Recognition of ParE by an antibody Fv

The surface covered by this antibody on the bacterial plasmid stabilization protein ParE comprised an N-terminal strand, the helical stretch that follows it, and a short segment nearer the C terminus. Acidic and basic side chains lay there among hydrophobic ones.

Target sequence: MAYSIEYTDSAIEDIAYFTKYERGLIVTAIETQLTHEPLREVRNRKPMEPNALARWEVRVGKYRIFYDVEVSDRVVLVKAVGWKEHHRLYIRGKEYIL

Starting Fv: VH: EVQLVESGGGLVQPGGSLRLSCAASGFTFSGQIMSWVRQAPGKGLEWVSVIYSEGSTKYADSVKGRFTISRHNSKNTLYLQMNSLRAEDTAVYYCARLNSLKVVWGQGTTVTVSS VL: DIVMTQSPSFLSASVGDRVTITCRASQGIRILLAWYQQKPGKAPKLLIYAADLLDSGVPSRFSGSGSGTEFTLTISSLQPEDFATYYCQQAYRSPPSTFGQGTKLEIK

Backbone model:
């Protein structure tokens, strides 16, 4: 059974920071990669060490999508969206320290 | 595939009652915000009611005190109990899931209030 | 409640025309705006979500733009099948999820 994709208010604001082209890429990647098997570890989708953003990360080029999975309800909750530049994570233009 | 299928519409006299149902499939129902929207013949779309995942509800002023939204999470079913029906309640009633980026709709069920 | 105001309410245009419909929200809704097309006797059909993303199968002559309080739907070259009523809807987390009053697009 497919997972439902939900977004926190904060994640929606993160997505709104991007250009139309970037938002299209990001939303498409979330839907194609997280609807099925969001807990399957692969090269670009890995569990994270404990932190304040999320338990899982999926990587799409420079973009980073942070999500939790509620298995019993089959919900993927996208909690933050940012990008990496020179090994630093940015969310809405500000560096975020994990 | 997400599906919402409404039922329970029909012809009813003013002052009567009717209960609409919405069967949901393809997603986890219990965590979702669910809503009813209606469209009278030749008119625009009008929000009717919402039920939040925690059970709280809101209603349009035109239906407050007459309509009751409810859900049965284990049956994946949303309900609208419509009492004291009036001619102006005649409409197609749609069930909707309020996802933060997309709203998912059913096909609608027709309610006609006429004497 | 967030009031959605469309303009114009009525638009007459010819096949091949570029058409623009606007939608204004009474308060900021970020990018949480959808556009629907509805033909007589049919359920509304989603065209655009998240202000500017086309739903699957929607022709590329449709486009959306805007954020915050001002949004537009554009049809770049009007086709005969595009004569319909168009609605905007705010899908922001602030129910009621309200609609614009609609814009009826008719052939000139």
């Amino acid at each position: 059974m497919a997972y439902s994709i939900e977004y926190t208010d904060s994640a929606i604001e993160d997505i709104a920071y991007f250009t139309k082209y970037e938002r299209g890429l990001i939303v498409t990647a979330i839907e194609t990669q997280l609807t099925h098997e969001p807990l399957r570890e692969v090269r670009n989708r890995k569990p994270m060490e404990p932190n304040a953003l999320a338990r899982w990360e999926v990587r799409v080029g420079k973009y980073r999508i942070f999500y939790d999975v509620e298995v019993s309800d089959r919900v993927v909750l996208v909690k933050a969206v940012g990008w990496k530049e020179h090994h630093r994570l940015y969310i809405r233009g500000k560096e975020y320290i994990l | 595939e997400v599906q919402l299928v409404e039922s329970g519409g029909g012809l009813v006299q003013p002052g009567g009652s009717l209960r609409l149902s919405c069967a949901a499939s393809g997603f986890t129902f219990s965590g979702q915000i669910m809503s009813w929207v209606r469209q009278a013949p030749g008119k625009g779309l009008e929000w009717v009611s919402v039920i939040y995942s925690e059970g709280s509800t809101k209603y349009a002023d035109s239906v407050k005190g007459r309509f009751t939204i409810s859900r049965h999470n284990s049956k994946n079913t949303l309900y609208l109990q419509m009492n004291s029906l009036r001619a102006e309640d005649t409409a197609v009633y749609y069930c909707a899931r309020l996802n933060s980026l997309k709203v998912v709709w059913g096909q609608g069920t027709t309610v006609t209030v006429s004497s | 409640d967030i009031v959605m105001t469309q303009s114009p309410s009525f638009l007459s245009a010819s096949v091949g025309d570029r058409v623009t419909i606007t939608c204004r929200a009474s308060q900021g809704i970020r990018i949480l705006l959808a556009w629907y097309q509805q033909k007589p006797g049919k359920a509304p059909k989603l065209l655009i979500y998240a202000a500017d993303l086309l739903d699957s199968g929607v022709p590329s002559r449709f486009s959306g733009s805007g954020s915050g309080t001002e949004f537009t739907l554009t049809i770049s070259s009007l086709q005969p099948e595009d004569f319909a009523t168009y609605y905007c809807q705010q899908a922001y987390r602030s129910p009621p999820s309200t609609f614009g009053q609609g814009t009826k697009l008719e052939i000139k």

Every structure and binding effect described here came from computation rather than measurement. Antibody residues carry the prefix H: (heavy chain) or L: (light chain), and unprefixed residues belong to ParE. Numbering is sequential along each chain and follows no antibody scheme. Each mutant was made from the running best, initially the starting Fv, and compared with it.

1. Mutant L:L53V was predicted to behave as a compromised binder. In CDR-L2, L:Leu53 had rested against Val27, whereas the mutant could not be placed reliably on ParE. Valine is shorter and branches closer to the backbone, so it may have failed to reach this hydrophobic partner.

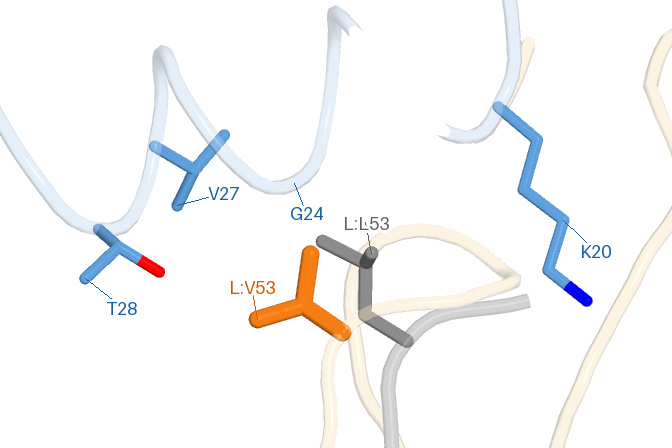
L:L53V near Lys20, Gly24, Val27 and Thr28, with the old side chain gray, the new one orange and ParE residues blue. These views use one predicted model apiece and draw its polar contacts as dashes; the discussion ignores those that don't recur across predictions.

2. With H:Q32N and L:I31Y, predicted affinity seemed about the same, and neither mutation was kept. The shorter amide in CDR-H1 lost its hydrogen bond to Glu6. In CDR-L1, tyrosine preserved the packing against Ala16 and Arg23, reached Ile15 and hydrogen-bonded to the Ile12 backbone, while L:Asp52 switched its salt bridge from Arg23 to Lys20. Gains and losses may have cancelled.

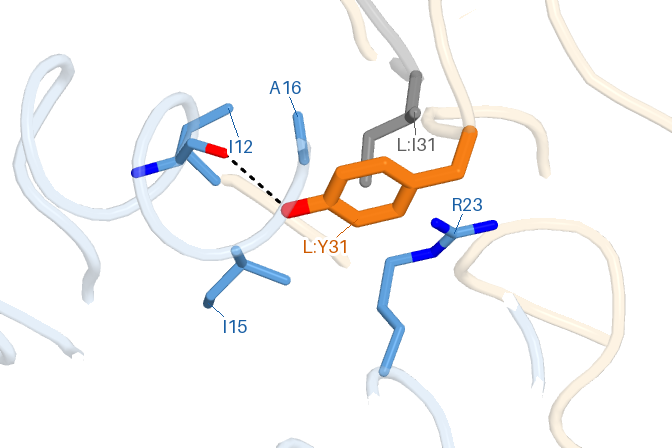
L:I31Y with ParE's Ile12, Ile15, Ala16 and Arg23.

3. The mutant bearing H:L101A and L:L32G, modelled with the target, was seemingly a weaker binder. H:Leu101 in CDR-H3 had lain against Tyr7 and Val27, and L:Leu32 in CDR-L1 against Ile12. No dependable binding mode remained, plausibly because trimming both leucines removed too much nonpolar surface.

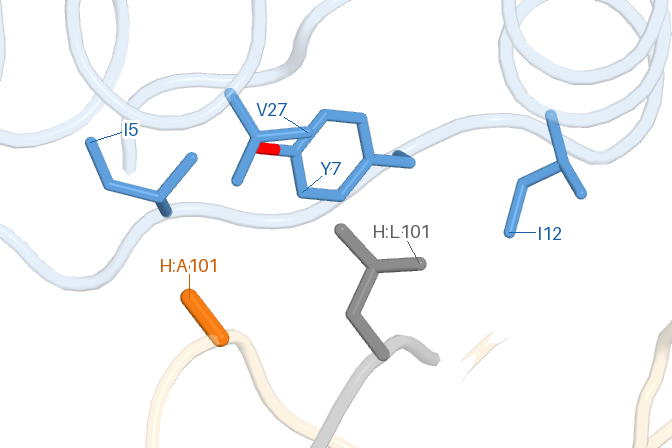
H:L101A, superposed on the earlier pose, with ParE's Ile5, Tyr7, Ile12 and Val27.

4. In silico, H:R97S together with L:Y49N lowered the expected affinity. H:Arg97 in CDR-H3 had only grazed Ser4, as had the framework residue L:Tyr49 at Val27 and Glu31. Such marginal contacts did not explain the decline or the mutant's uncertain placement. Either large side chain might have supported the binding loops.

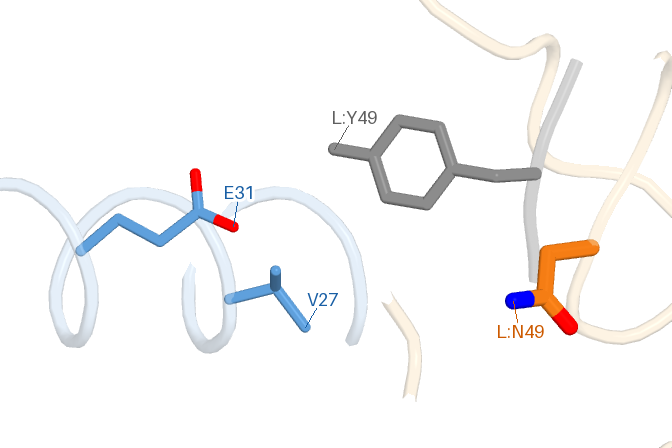
L:Y49N beside ParE's Val27 and Glu31.

5. In the mutant combining H:L101K and L:R30S, predicted recognition was poorer. A charged side chain replaced the leucine next to Tyr7 and Val27, and CDR-L1 lost the arginine that had formed a salt bridge with Glu13. Either burying a charge or losing an ion pair could have been costly, but the modelled complex was too uncertain to interpret.

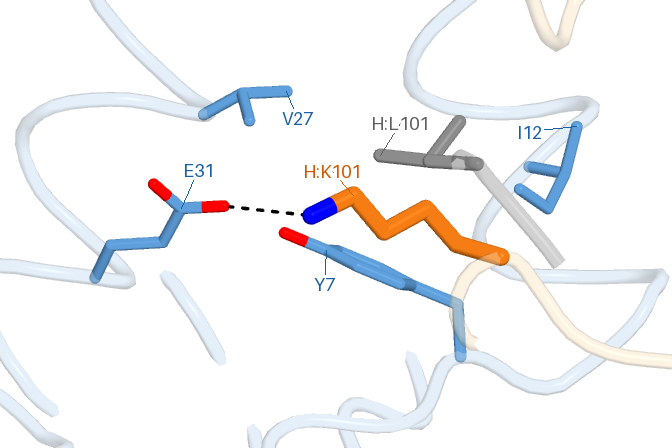
H:L101K with ParE's Tyr7, Ile12, Val27 and Glu31.

6. The mutant carrying L:D52R and L:R93M was computed to bind about as well as the running best. L:Asp52 had touched Lys20 and paired with Arg23, whereas the new arginine paired with Glu13. In CDR-L3, methionine gave up the salt bridge to Asp9 and found no lasting partner. The antibody sat differently on ParE, which perhaps accommodated the reversed charge. The starting Fv remained the running best.

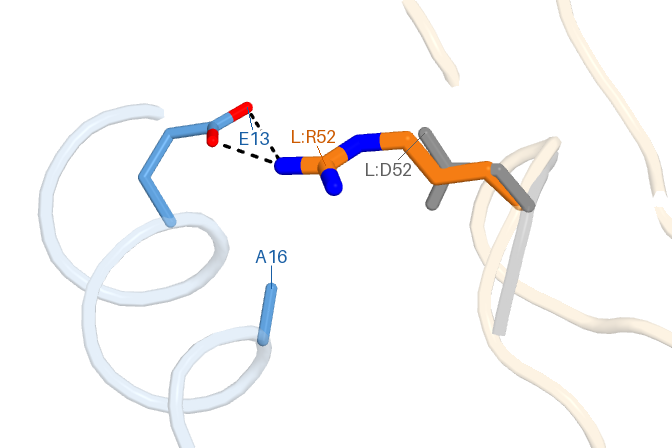
L:D52R near ParE's Glu13 and Ala16, with the old binder superposed on the new pose.

7. With H:N99T and H:S100T in CDR-H3, predicted affinity appeared far higher. H:Ser100 had merely brushed the target, but H:Thr100 hydrogen-bonded to Glu6 through both backbone and side chain, bonded to the Tyr7 backbone, and packed against Tyr7 and Ile12. Threonine's extra methyl group may have added nonpolar contact while orienting the hydroxyl. Meanwhile, H:Thr99 gave up the asparagine's hydrogen bond to the Ile5 backbone, H:Thr28 lost its bond to the Asp73 backbone, and L:Arg93 lost its salt bridge to Asp9. The contacts pointed to H:Thr100, although neither mutation was tested alone. Both were carried forward.

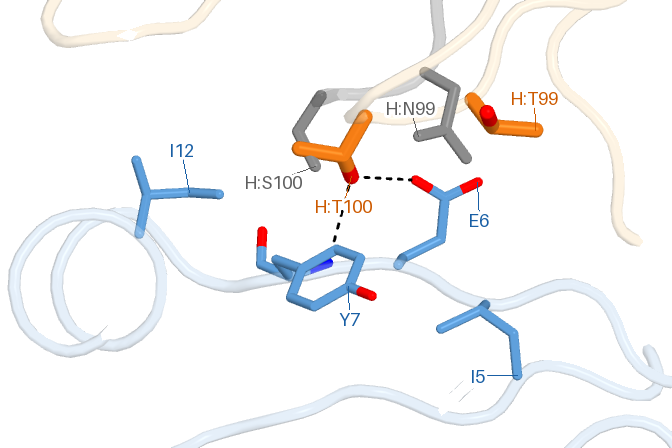
H:N99T and H:S100T with ParE's Ile5, Glu6, Tyr7 and Ile12.

8. Modelled with ParE, the mutant bearing H:G26K and H:S30D seemed a much weaker binder than the new running best. These CDR-H1 positions had lightly touched Ala2 and Asp73, respectively, and no convincing complex emerged after the change. Aspartate may have been repelled by Asp73, or replacing glycine may have strained the loop.

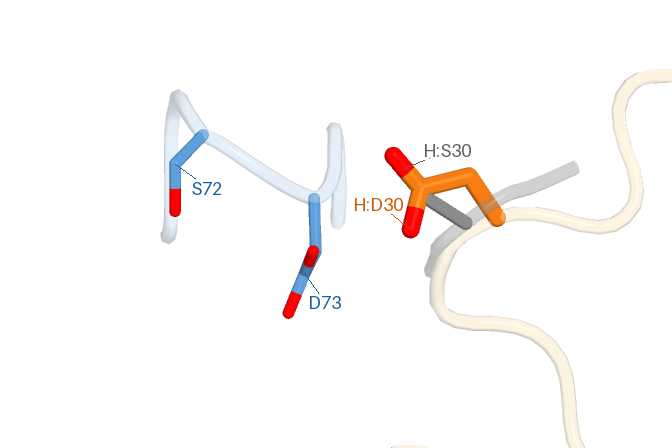
H:S30D, superposed on the earlier pose, near ParE's Ser72 and Asp73.

9. H:G31V alone sharply lowered the computed affinity. This CDR-H1 glycine had scarcely met Asp73, whereas valine packed against Asp73 and Val75, so the contacts did not account for the loss. The loop may have needed glycine's small size or backbone freedom.

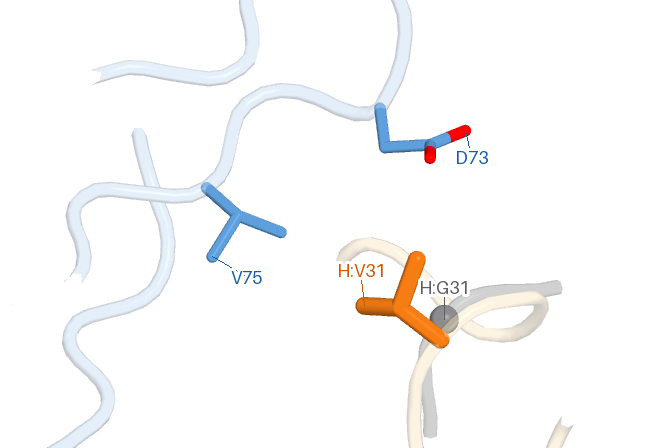
H:G31V near ParE's Asp73 and Val75, with the old binder superposed on the new pose.

10. In the mutant combining H:S30N and H:Q32D, predicted recognition was far poorer. In the running best, H:Gln32 hydrogen-bonded to Ser4 and H:Ser30 skimmed Asp73, while the mutant had no well-defined placement. Aspartate may have been too short to keep the bond, and its charge unwelcome near ParE's acidic residues, although its effect was not isolated.

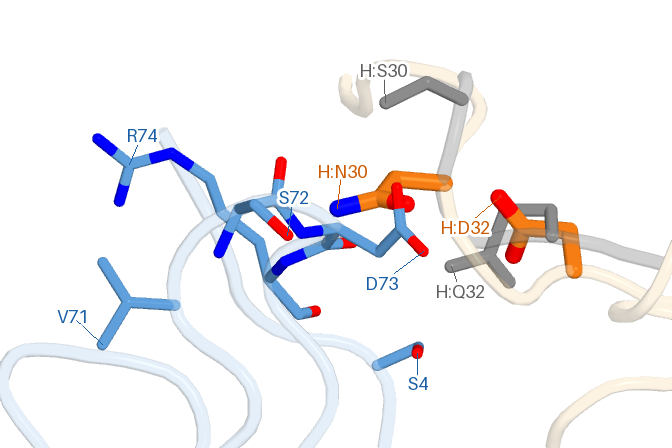
H:S30N and H:Q32D, superposed on the earlier pose, with ParE's Ser4 and Val71 through Arg74.

11. The mutant carrying H:S30N and L:R30K behaved, in the predictions, as a binder roughly equivalent to the running best. Asparagine hydrogen-bonded to Asp73, and lysine retained the arginine's packing and salt bridge at Glu13 while also touching Ile12. Neither mutation was kept. The tolerance of asparagine here suggested that H:Q32D had been the main liability in the preceding mutant.

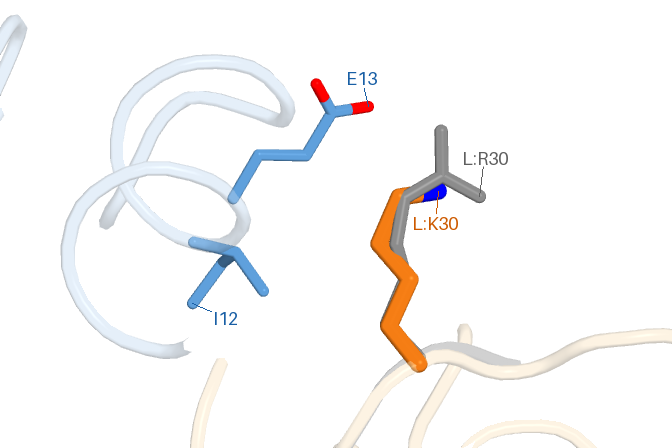
L:R30K beside ParE's Ile12 and Glu13.

12. With L:I31L and L:Y49H, predicted affinity was seemingly lower. Leucine kept the contact with Ala16 and added Ile12, but histidine only skirted Val27 and Glu31, where tyrosine had by now packed against Val27. The salt bridge from H:Lys102 to Glu31 also disappeared. Losses along this helical stretch probably outweighed the added packing.

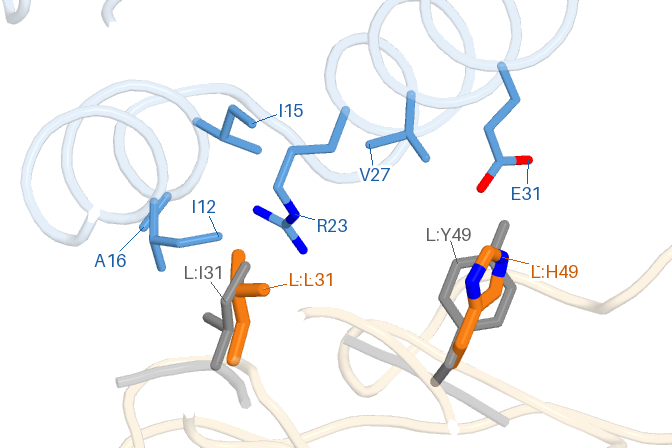
L:I31L and L:Y49H with ParE's Ile12, Ile15, Ala16, Arg23, Val27 and Glu31.

13. The H:T100F mutant, modelled with the target, appeared to be a far weaker binder. Threonine's close network with Glu6, Tyr7 and Ile12 gave way to an ill-defined complex. Phenylalanine lacks the hydroxyl and was probably too bulky to lie against the strand, consistent with a site suited to a small, partly polar side chain.

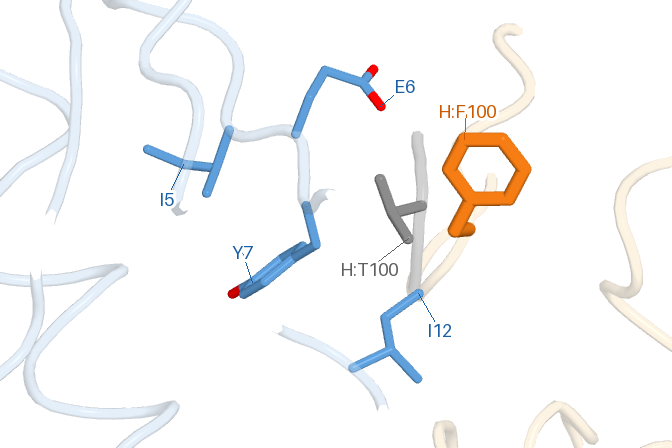
H:T100F with ParE's Ile5, Glu6, Tyr7 and Ile12.

14. In silico, H:K102R raised the expected affinity, and it joined the running best. Both lysine and arginine at this CDR-H3 position formed a salt bridge with Glu31, so no new partner explained the gain. The broad, planar guanidinium group may have met the carboxylate with better geometry.

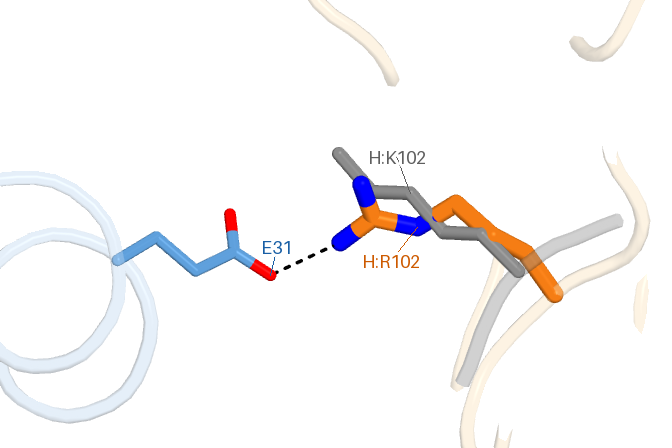
H:K102R beside ParE's Glu31.

15. In the H:T28P mutant, predicted recognition was better, and the mutation was retained. Threonine in CDR-H1 had rested on Asp73 and Arg74, whereas proline kept Arg74 and exchanged Asp73 for Tyr3 and Ser4. Its ring may have stiffened the loop while fitting against the start of the strand, at little cost because threonine's earlier hydrogen bond had already gone.

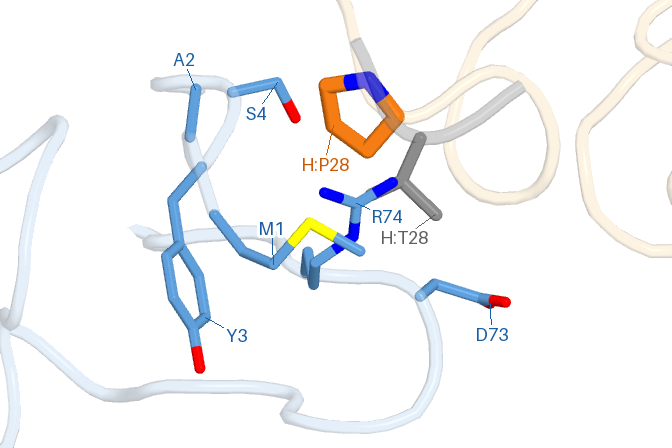
H:T28P with ParE's Met1 through Ser4, Asp73 and Arg74.

The best design overall combined H:T28P, H:N99T, H:S100T and H:K102R with an unchanged light chain. It was predicted to bind far better than the starting Fv, and its interface was modelled with confidence.

Final Fv: VH: EVQLVESGGGLVQPGGSLRLSCAASGFPFSGQIMSWVRQAPGKGLEWVSVIYSEGSTKYADSVKGRFTISRHNSKNTLYLQMNSLRAEDTAVYYCARLTTLRVVWGQGTTVTVSS VL: DIVMTQSPSFLSASVGDRVTITCRASQGIRILLAWYQQKPGKAPKLLIYAADLLDSGVPSRFSGSGSGTEFTLTISSLQPEDFATYYCQQAYRSPPSTFGQGTKLEIK

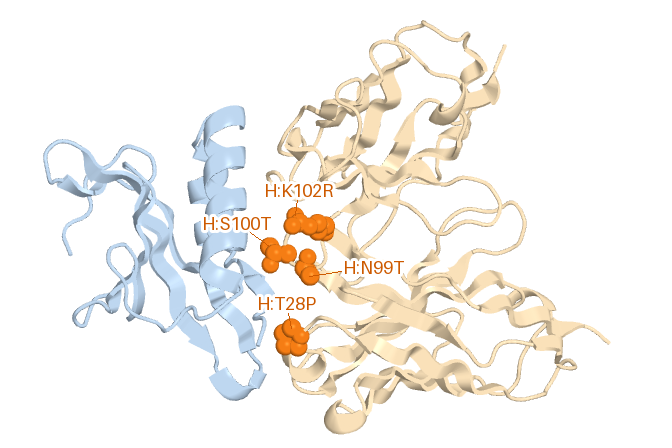
The whole final complex, with ParE pale blue, the antibody pale orange and the side chains that differ from the start as orange spheres.

The predictions favored an interface centered on CDR-H3, with threonine at H:100 bonding to Glu6 and Tyr7 (introduced alongside H:Thr99), leucine at H:101 covering Tyr7 and Val27, and arginine at H:102 pairing with Glu31. In CDR-H1 they favored proline at H:28, glycine at H:31, and neutral hydrogen-bonding side chains at H:30 and H:32, facing Asp73 and Ser4. The light chain supplied aliphatic packing from L:Ile31, L:Leu32 and L:Leu53 across Ile12, Ala16 and Val27, a positive charge at L:30 for Glu13, and an apparently replaceable pairing of L:Asp52 with Arg23.

The predictions disfavored aromatic bulk at H:100 and valine at H:31 or L:53. On the less certain evidence of paired mutations, they also argued against adding acidic residues to CDR-H1, trimming or charging H:Leu101, and replacing L:Tyr49 with a smaller polar residue.